# Reading the interface between a minibinder and an ESX-1 secretion-associated protein

The target is an ESX-1 secretion-associated protein from Mycolicibacterium sp. GF69, or possibly one domain of it.

Target sequence: MTLNLEELKKWPPEIADLAQAARDAAANHTDSADFYRSLMRVSTWEGRGAQAAMSAMETSAGDHEAVAENLGRVAATMELVHQDAEDLSRRDDQAHTRRCRHTAGGGRQ

Starting binder, 78 residues: MSDAIDLFTKSIKSNSKVAKGTKELLKENKDDEIVELLTSHHGGIKEFTKKVLKNPIKIKEKAKKERFEQLDKLKKKK

Modelled complex:
């Protein structure tokens, strides 16, 4: 199946929405980790057998941080895909208009 | 793609719900219920992570392959 121009134009906005959603979720997981660690830091439970609950909160904080890191990588990946999709779309438009301009430059990387 | 955004939104709502529940259980010193709540949520976080990692990798590889094929066609055709 070949992508047509209309489908190509729809990809960059949807990919950008996905990247933003991943960043929002990553921030939410980071806030969750900070929340549990804040509860643990101000808790006065240490005399009552609350150690299992403290351990569960610490484990939850670690889980949330790991998820936030994974979502950060997801967001970064989607931002790269978004940039590639926009570059392809821009080059199609510019290829019709600016192709003659670029042959004068020479040597580049 | 909208399925992935729904997944992220549900994760945010679930995190908020569990955090609120933990805070309430903490006020009542219900240690066992906190452990049970967070242990259950841990399983949900692991399943969410598996789904998140699979979808973006597939999208990236598909987009990369199609972009390469389209650029290759343009070079061969002039």
């Amino acid at each position: 199946m070949t992508l047509n121009l209309e489908e190509l134009k729809k990809w960059p906005p949807e990919i950008a929405d996905l990247a933003q959603a991943a960043r929002d979720a990553a921030a939410n997981h980071t806030d969750s980790a900070d929340f549990y660690r804040s509860l643990m830091r101000v808790s006065t439970w240490e005399g009552r057998g609350a150690q299992a609950a403290m351990s569960a909160m610490e484990t939850s904080a670690g889980d949330h941080e790991a998820v936030a890191e994974n979502l950060g990588r997801v967001a970064a990946t989607m931002e790269l895909v978004h940039q590639d999709a926009e570059d392809l779309s821009r080059r199609d438009d510019q290829a019709h208009t600016r192709r003659c301009r670029h042959t004068a430059g020479g040597g580049r990387q | 793609m909208s399925d992935a955004i729904d997944l992220f939104t549900k994760s945010i709502k679930s995190n908020s719900k569990v955090a609120k529940g933990t805070k309430e259980l903490l006020k009542e010193n219900k240690d066992d219920e906190i452990v049970e709540l967070l242990t259950s949520h841990h399983g949900g976080i692991k399943e969410f992570t598996k789904k998140v990692l699979k979808n973006p990798i597939k999208i990236k590889e598909k987009a990369k392959k199609e972009r390469f094929e389209q650029l290759d066609k343009l070079k061969k055709k002039k």

The binder lays two helices along a largely helical target. Its first helix sets Phe8 against the target's Ala21, Ala22, Ala25 and Leu71, while its Asn15 hydrogen-bonds to the target's Asn28 and His29. Its second helix runs from the target's Trp45, past Asp63 and Val67, to Leu88.

All structures and binding effects here come from computation, not from experiment. Each candidate makes one or more changes to the template, the best binder so far, and is judged against it.

## The middle of the first helix

What happens when V18L lengthens a side chain in the first helix?

Prediction: The change is computed to be unfavorable. The binder's Val18 only grazes the target's Tyr36, and with leucine the complex cannot be modelled reliably. There may be too little room, but no trustworthy structure shows it. The template stays.

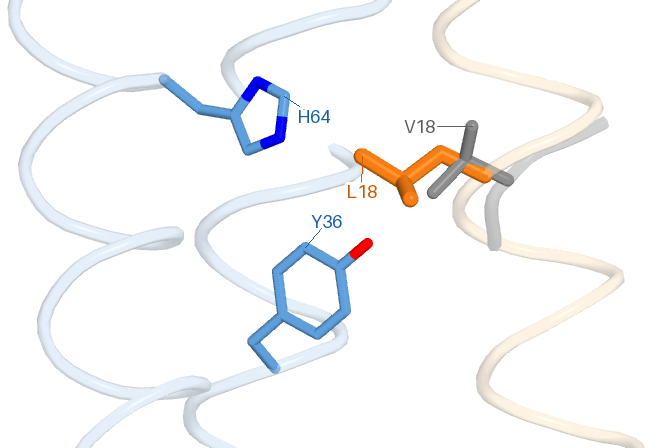
V18L near the target's Tyr36 and His64, with the old side chain in gray, the new one in orange and target residues in blue. Only one of the repeated predictions is pictured each time, with dashes for its possible hydrogen bonds; a bond that most other predictions lack is treated as absent in the text.

One position along, what does A19R do?

Prediction: Predicted affinity increases greatly. The binder's Ala19 touches the target's Phe35; arginine keeps that contact, lies against Ser32 and hydrogen-bonds to it. Its long carbon stem and polar tip probably suit a spot where a ring adjoins a hydroxyl. A19R enters the template.

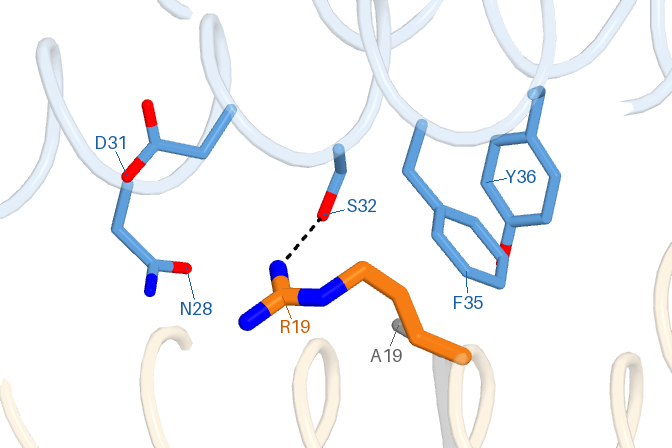
A19R with the target's Ser32, Phe35 and Tyr36.

## Along both helices

How do F8W, I34A and K77E fare together?

Prediction: The predicted effect is negative, so the template stands. Trp8 meets the same target residues as the binder's Phe8, but Ala34 gives up isoleucine's contacts with the target's Ala53 and Met57. Glu77 removes a positive charge from beside the target's Arg99 and touches the target's Met1 instead. The binder also shifts position. Lost packing may outweigh the relieved repulsion, though the effects cannot be separated.

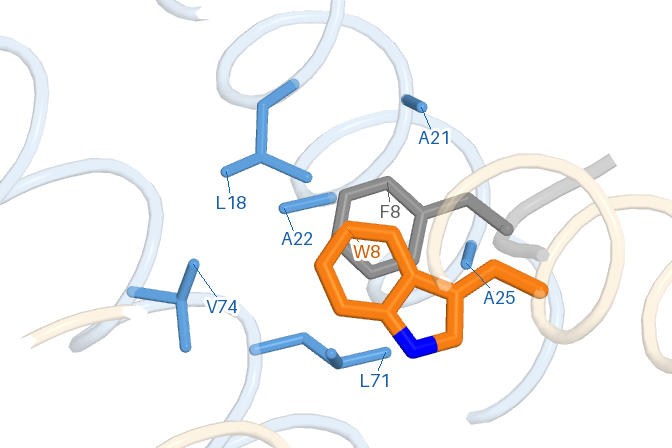
F8W among the target's Leu18, Ala21, Ala22, Ala25 and Leu71.

What about combining L26F, D31K and H42R?

Prediction: The set is computed to be favorable. Phe26 retains leucine's contacts with the target's Leu39 and Trp45 and reaches Val42 and Ser43 too. Lys31 loses aspartate's hydrogen bond to the backbone of the target's Ala50 but lies along Trp45. Arg42 replaces histidine's hydrogen bond to the target's Asp63 with a salt bridge and touches Thr59. Broader packing and charge pairing are both plausible contributors, with neither isolated. All three changes are carried forward.

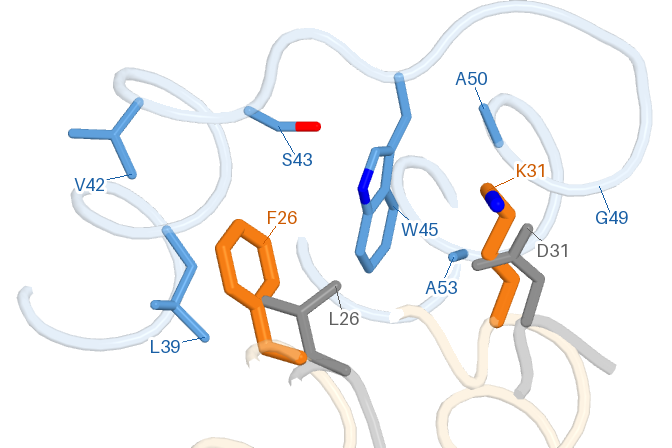
D31K and L26F with the target's Leu39, Val42, Ser43, Trp45 and Ala50.

Back in the first helix, what follows from R19L?

Prediction: Predicted affinity decreases sharply. Leucine still touches the target's Ser32 and Phe35, and adds Tyr36, but cannot hydrogen-bond to Ser32. Since alanine also does much worse than arginine here, the polar tip seems to matter more than hydrophobic bulk. The binder keeps Arg19.

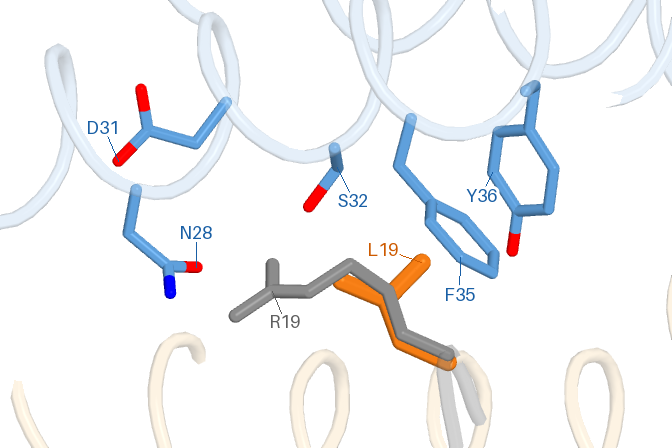
R19L with the target's Ser32, Phe35 and Tyr36.

How does the second helix respond to A63V?

Prediction: The predicted effect is about neutral. The binder's Ala63 just brushes the target's Val81, whereas valine rests against Trp11, Ile15 and Val81. The match is hydrophobic on both sides, and the contacts do not explain why it brings no benefit. The template keeps alanine.

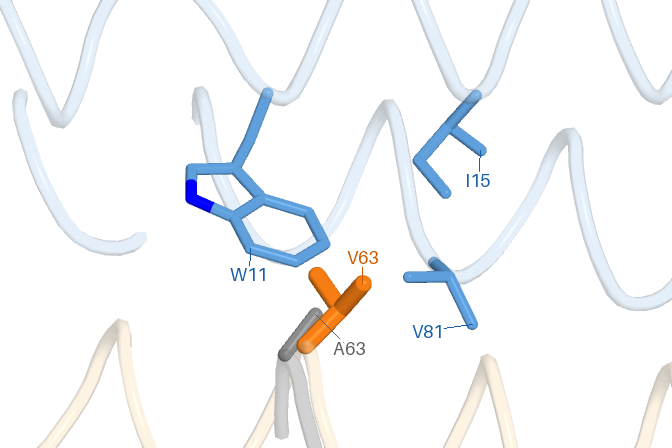
A63V with the target's Trp11, Ile15 and Val81, the old binder overlaid on the new pose.

What comes of trading one small polar residue for another with N15T?

Prediction: The trade is computed to be unfavorable. The binder's Asn15 hydrogen-bonds to the target's Asn28 and His29, while threonine merely touches Asn28. Its shorter reach probably cannot reproduce the amide's bonding. The binder's Arg19 picks up hydrogen bonds to the target's Asn28, but its Arg67 loses a salt bridge to Asp84. Asn15 remains.

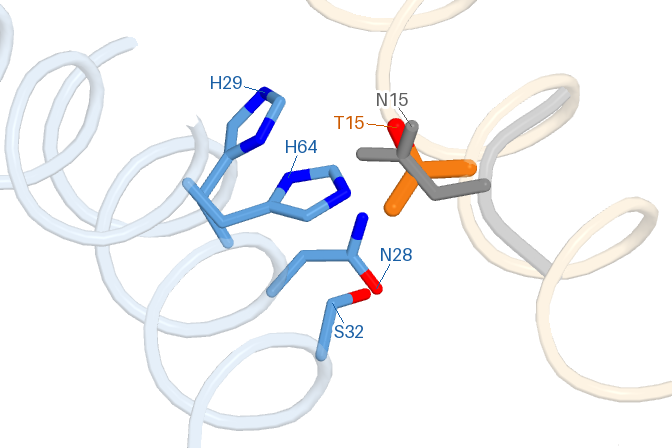
N15T with the target's Asn28 and His29.

Where do A4P, F8H and L38V leave the design?

Prediction: Predicted affinity is essentially unchanged. Pro4 makes fuller contact with the target's Leu18 than alanine does. His8 stays over the target's Ala21, Ala22 and Ala25 but loses Leu18 and Leu71, and the shorter Val38 keeps the target's Tyr36 and Ala56 while losing Met57. Gains may offset losses, or these contacts may matter little. None of the changes is kept.

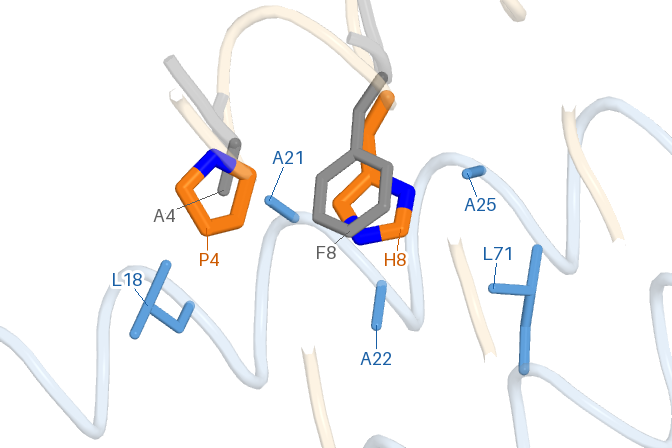
F8H and A4P with the target's Leu18, Ala21, Ala22, Ala25 and Leu71.

What does R67K do late in the second helix?

Prediction: The change is computed to be roughly neutral. The binder's Arg67 forms a salt bridge with the target's Asp84; lysine keeps the charge but settles against Leu88 instead. That bridge therefore appears to contribute little. The template is unaltered.

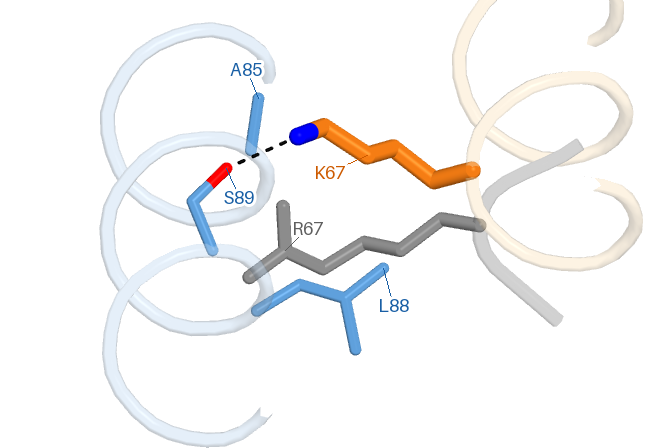
R67K near the target's Ala85, Leu88 and Ser89, the old binder overlaid on the new pose.

And if F8L, F26Y and I59P arrive together?

Prediction: There is little predicted effect either way. Leu8 keeps phenylalanine's partners except the target's Leu18, and Tyr26 keeps the target's Leu39, Ser43 and Trp45 but loses Val42. Pro59 gives up isoleucine's contacts with the target's Leu3 and Val81. Proline often disturbs a helix, so the tolerance is notable; new contacts from the binder's Phe68 and Leu71 to the target's Asp84 and Leu88, respectively, may compensate. The template stays.

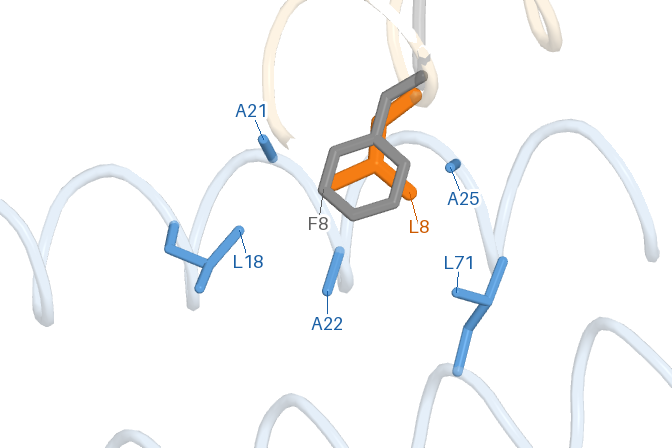
F8L among the target's Leu18, Ala21, Ala22, Ala25 and Leu71.

## The second helix and the connecting loop

What is the result of H41Y, F48M and K58S?

Prediction: Predicted affinity decreases, and the set is dropped. Binder position 41 only skims the target's His64 with either ring, and Ser58 loses lysine's faint contact with the target's Thr2. The clearest difference is at binder position 48: phenylalanine sits against the target's Val67 and Leu71, while flexible methionine hardly reaches His29 and Val67. Losing the ring is a likely cause, although F48M is not tested alone.

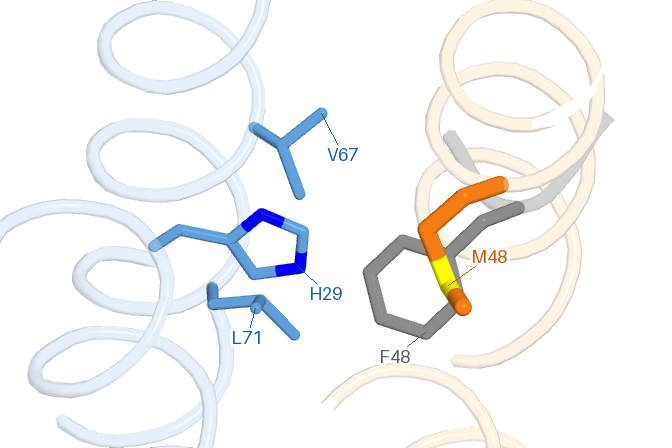
F48M with the target's His29, Val67 and Leu71.

In the loop between the helices, what does N29G bring?

Prediction: Predicted affinity holds about level. The binder's Asn29 touches and hydrogen-bonds to the target's Trp45, whereas glycine, lacking a side chain, leaves only a glancing contact. This hydrogen bond seems dispensable, perhaps because water can replace it. The template retains asparagine.

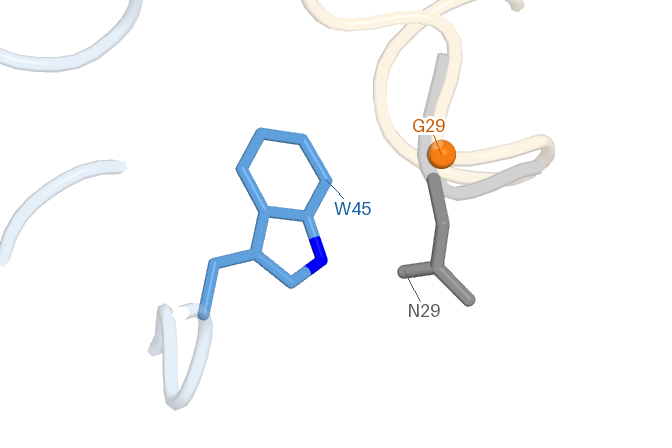
N29G beside the target's Trp45.

How does P56T play out within the second helix?

Prediction: The predicted effect is positive. The binder's Pro56 rests on the target's Val74, and threonine meets Met78 instead. The binder's Ile59 also gains the target's Trp11 and Leu18, and its Leu71 gains Leu88. Threonine restores a backbone hydrogen-bond donor, which may let the helix settle better against this hydrophobic surface. P56T joins the template.

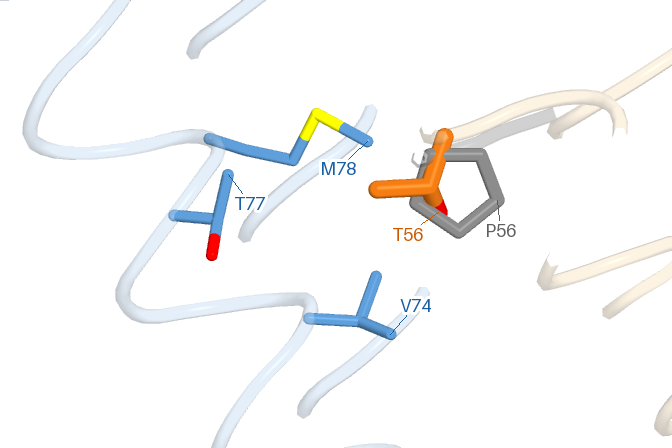
P56T with the target's Val74, Thr77 and Met78.

On this template, what does R67K do?

Prediction: It is computed to make no real difference. Here the binder's Arg67 is only loosely near the target's Asp84 and Leu88, while lysine forms a salt bridge with the first and leans on the second. Making the bridge apparently matters as little as breaking it did earlier. Arg67 stays.

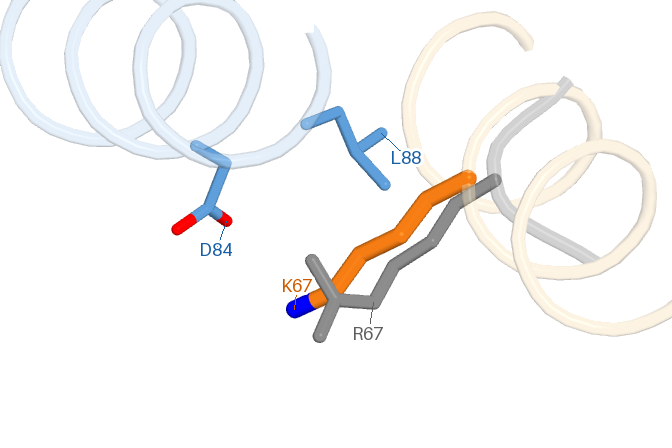
R67K with the target's Asp84 and Leu88.

## The first helix and the far end of the second

What happens with S11N?

Prediction: The predicted effect is close to neutral. Serine and asparagine both hydrogen-bond to the target's His29, so either small polar group seems adequate. Elsewhere some contacts come and go, including a loss between the binder's Phe48 and the target's Val67. The change is not carried forward.

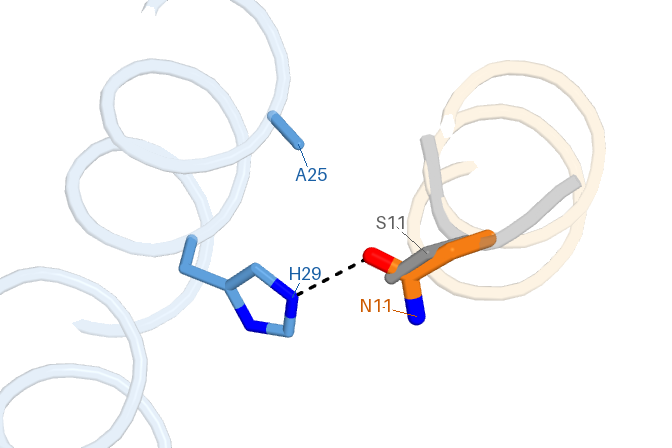
S11N with the target's Ala25 and His29.

How does the combination of F8R, N15Q and L71F turn out?

Prediction: It is computed to be strongly unfavorable. Arg8 forms salt bridges with the target's Asp17 and Asp24, but of phenylalanine's hydrophobic partners it keeps only Ala21. Gln15 touches the target's His29 and His64 without asparagine's hydrogen bonds, and Phe71 loses leucine's hold on the target's Leu88. Any of these could contribute, and the new charge pairs do not rescue the set. The template stands.

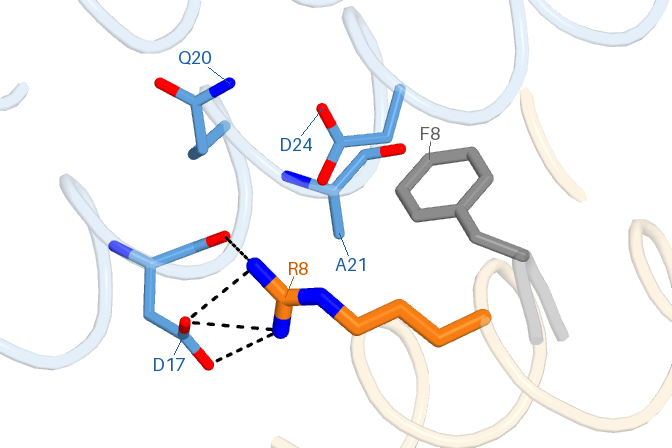
F8R with the target's Asp17, Ala21 and Asp24, the old binder overlaid on the new pose.

What does an aromatic ring do at T22F?

Prediction: Predicted affinity decreases steeply. The binder's Thr22 nestles against the target's Phe35 and Tyr36, and with phenylalanine no dependable binding arrangement emerges. The ring may be too large for the space, though that remains an inference. Thr22 stays.

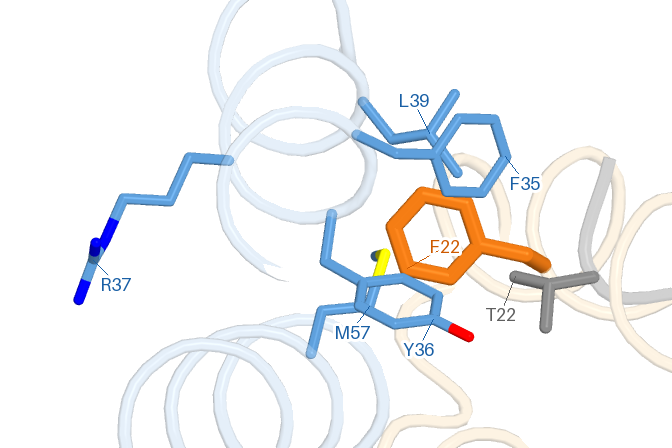
T22F near the target's Phe35, Tyr36 and Leu39, the variant overlaid on the template's pose.

## What the target wants from a binder

The best design carries A19R, L26F, D31K, H42R and P56T. Its predicted binding is far better than the starting design's, and its interface is modelled with confidence.

Final binder: MSDAIDLFTKSIKSNSKVRKGTKELFKENKKDEIVELLTSHRGGIKEFTKKVLKNTIKIKEKAKKERFEQLDKLKKKK

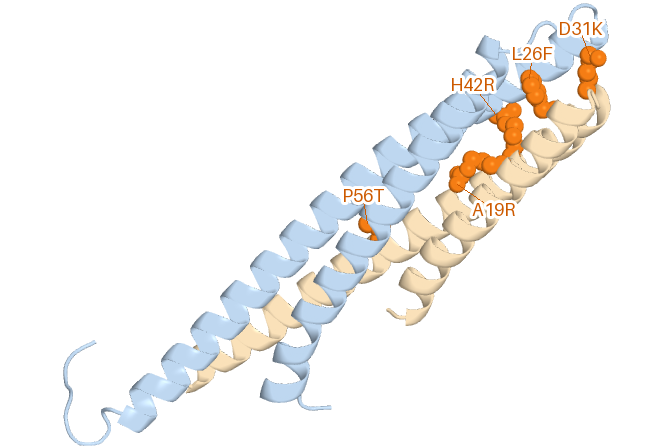
The final complex, with the target in pale blue, the binder in pale orange and side chains that differ from the start as orange spheres.

The predictions favor well-placed polar groups in the binder's first helix: Arg19 reaching the target's Ser32 beside Phe35, and Asn15 bonding to the target's Asn28 and His29. Binder position 11 accepts serine or asparagine. In the second helix, threonine is favored over proline at position 56, by the target's Met78.

With less certainty, because they change only in groups, the predictions favor the binder's Phe26 and Lys31 around the target's Trp45, its Arg42 paired with Asp63, and its Phe48 against Val67 and Leu71. Binder position 8 covers the target's alanine-rich patch, where phenylalanine, leucine and histidine all appear in comparable designs, while tryptophan and arginine appear only in poorer ones.

The predictions disfavor leucine at binder position 18, phenylalanine at 22, and side chains that give up the hydrogen bonds at 15 or 19. They offer little reward for extra packing at binder position 63, a hydrogen bond from 29 or a salt bridge from 67.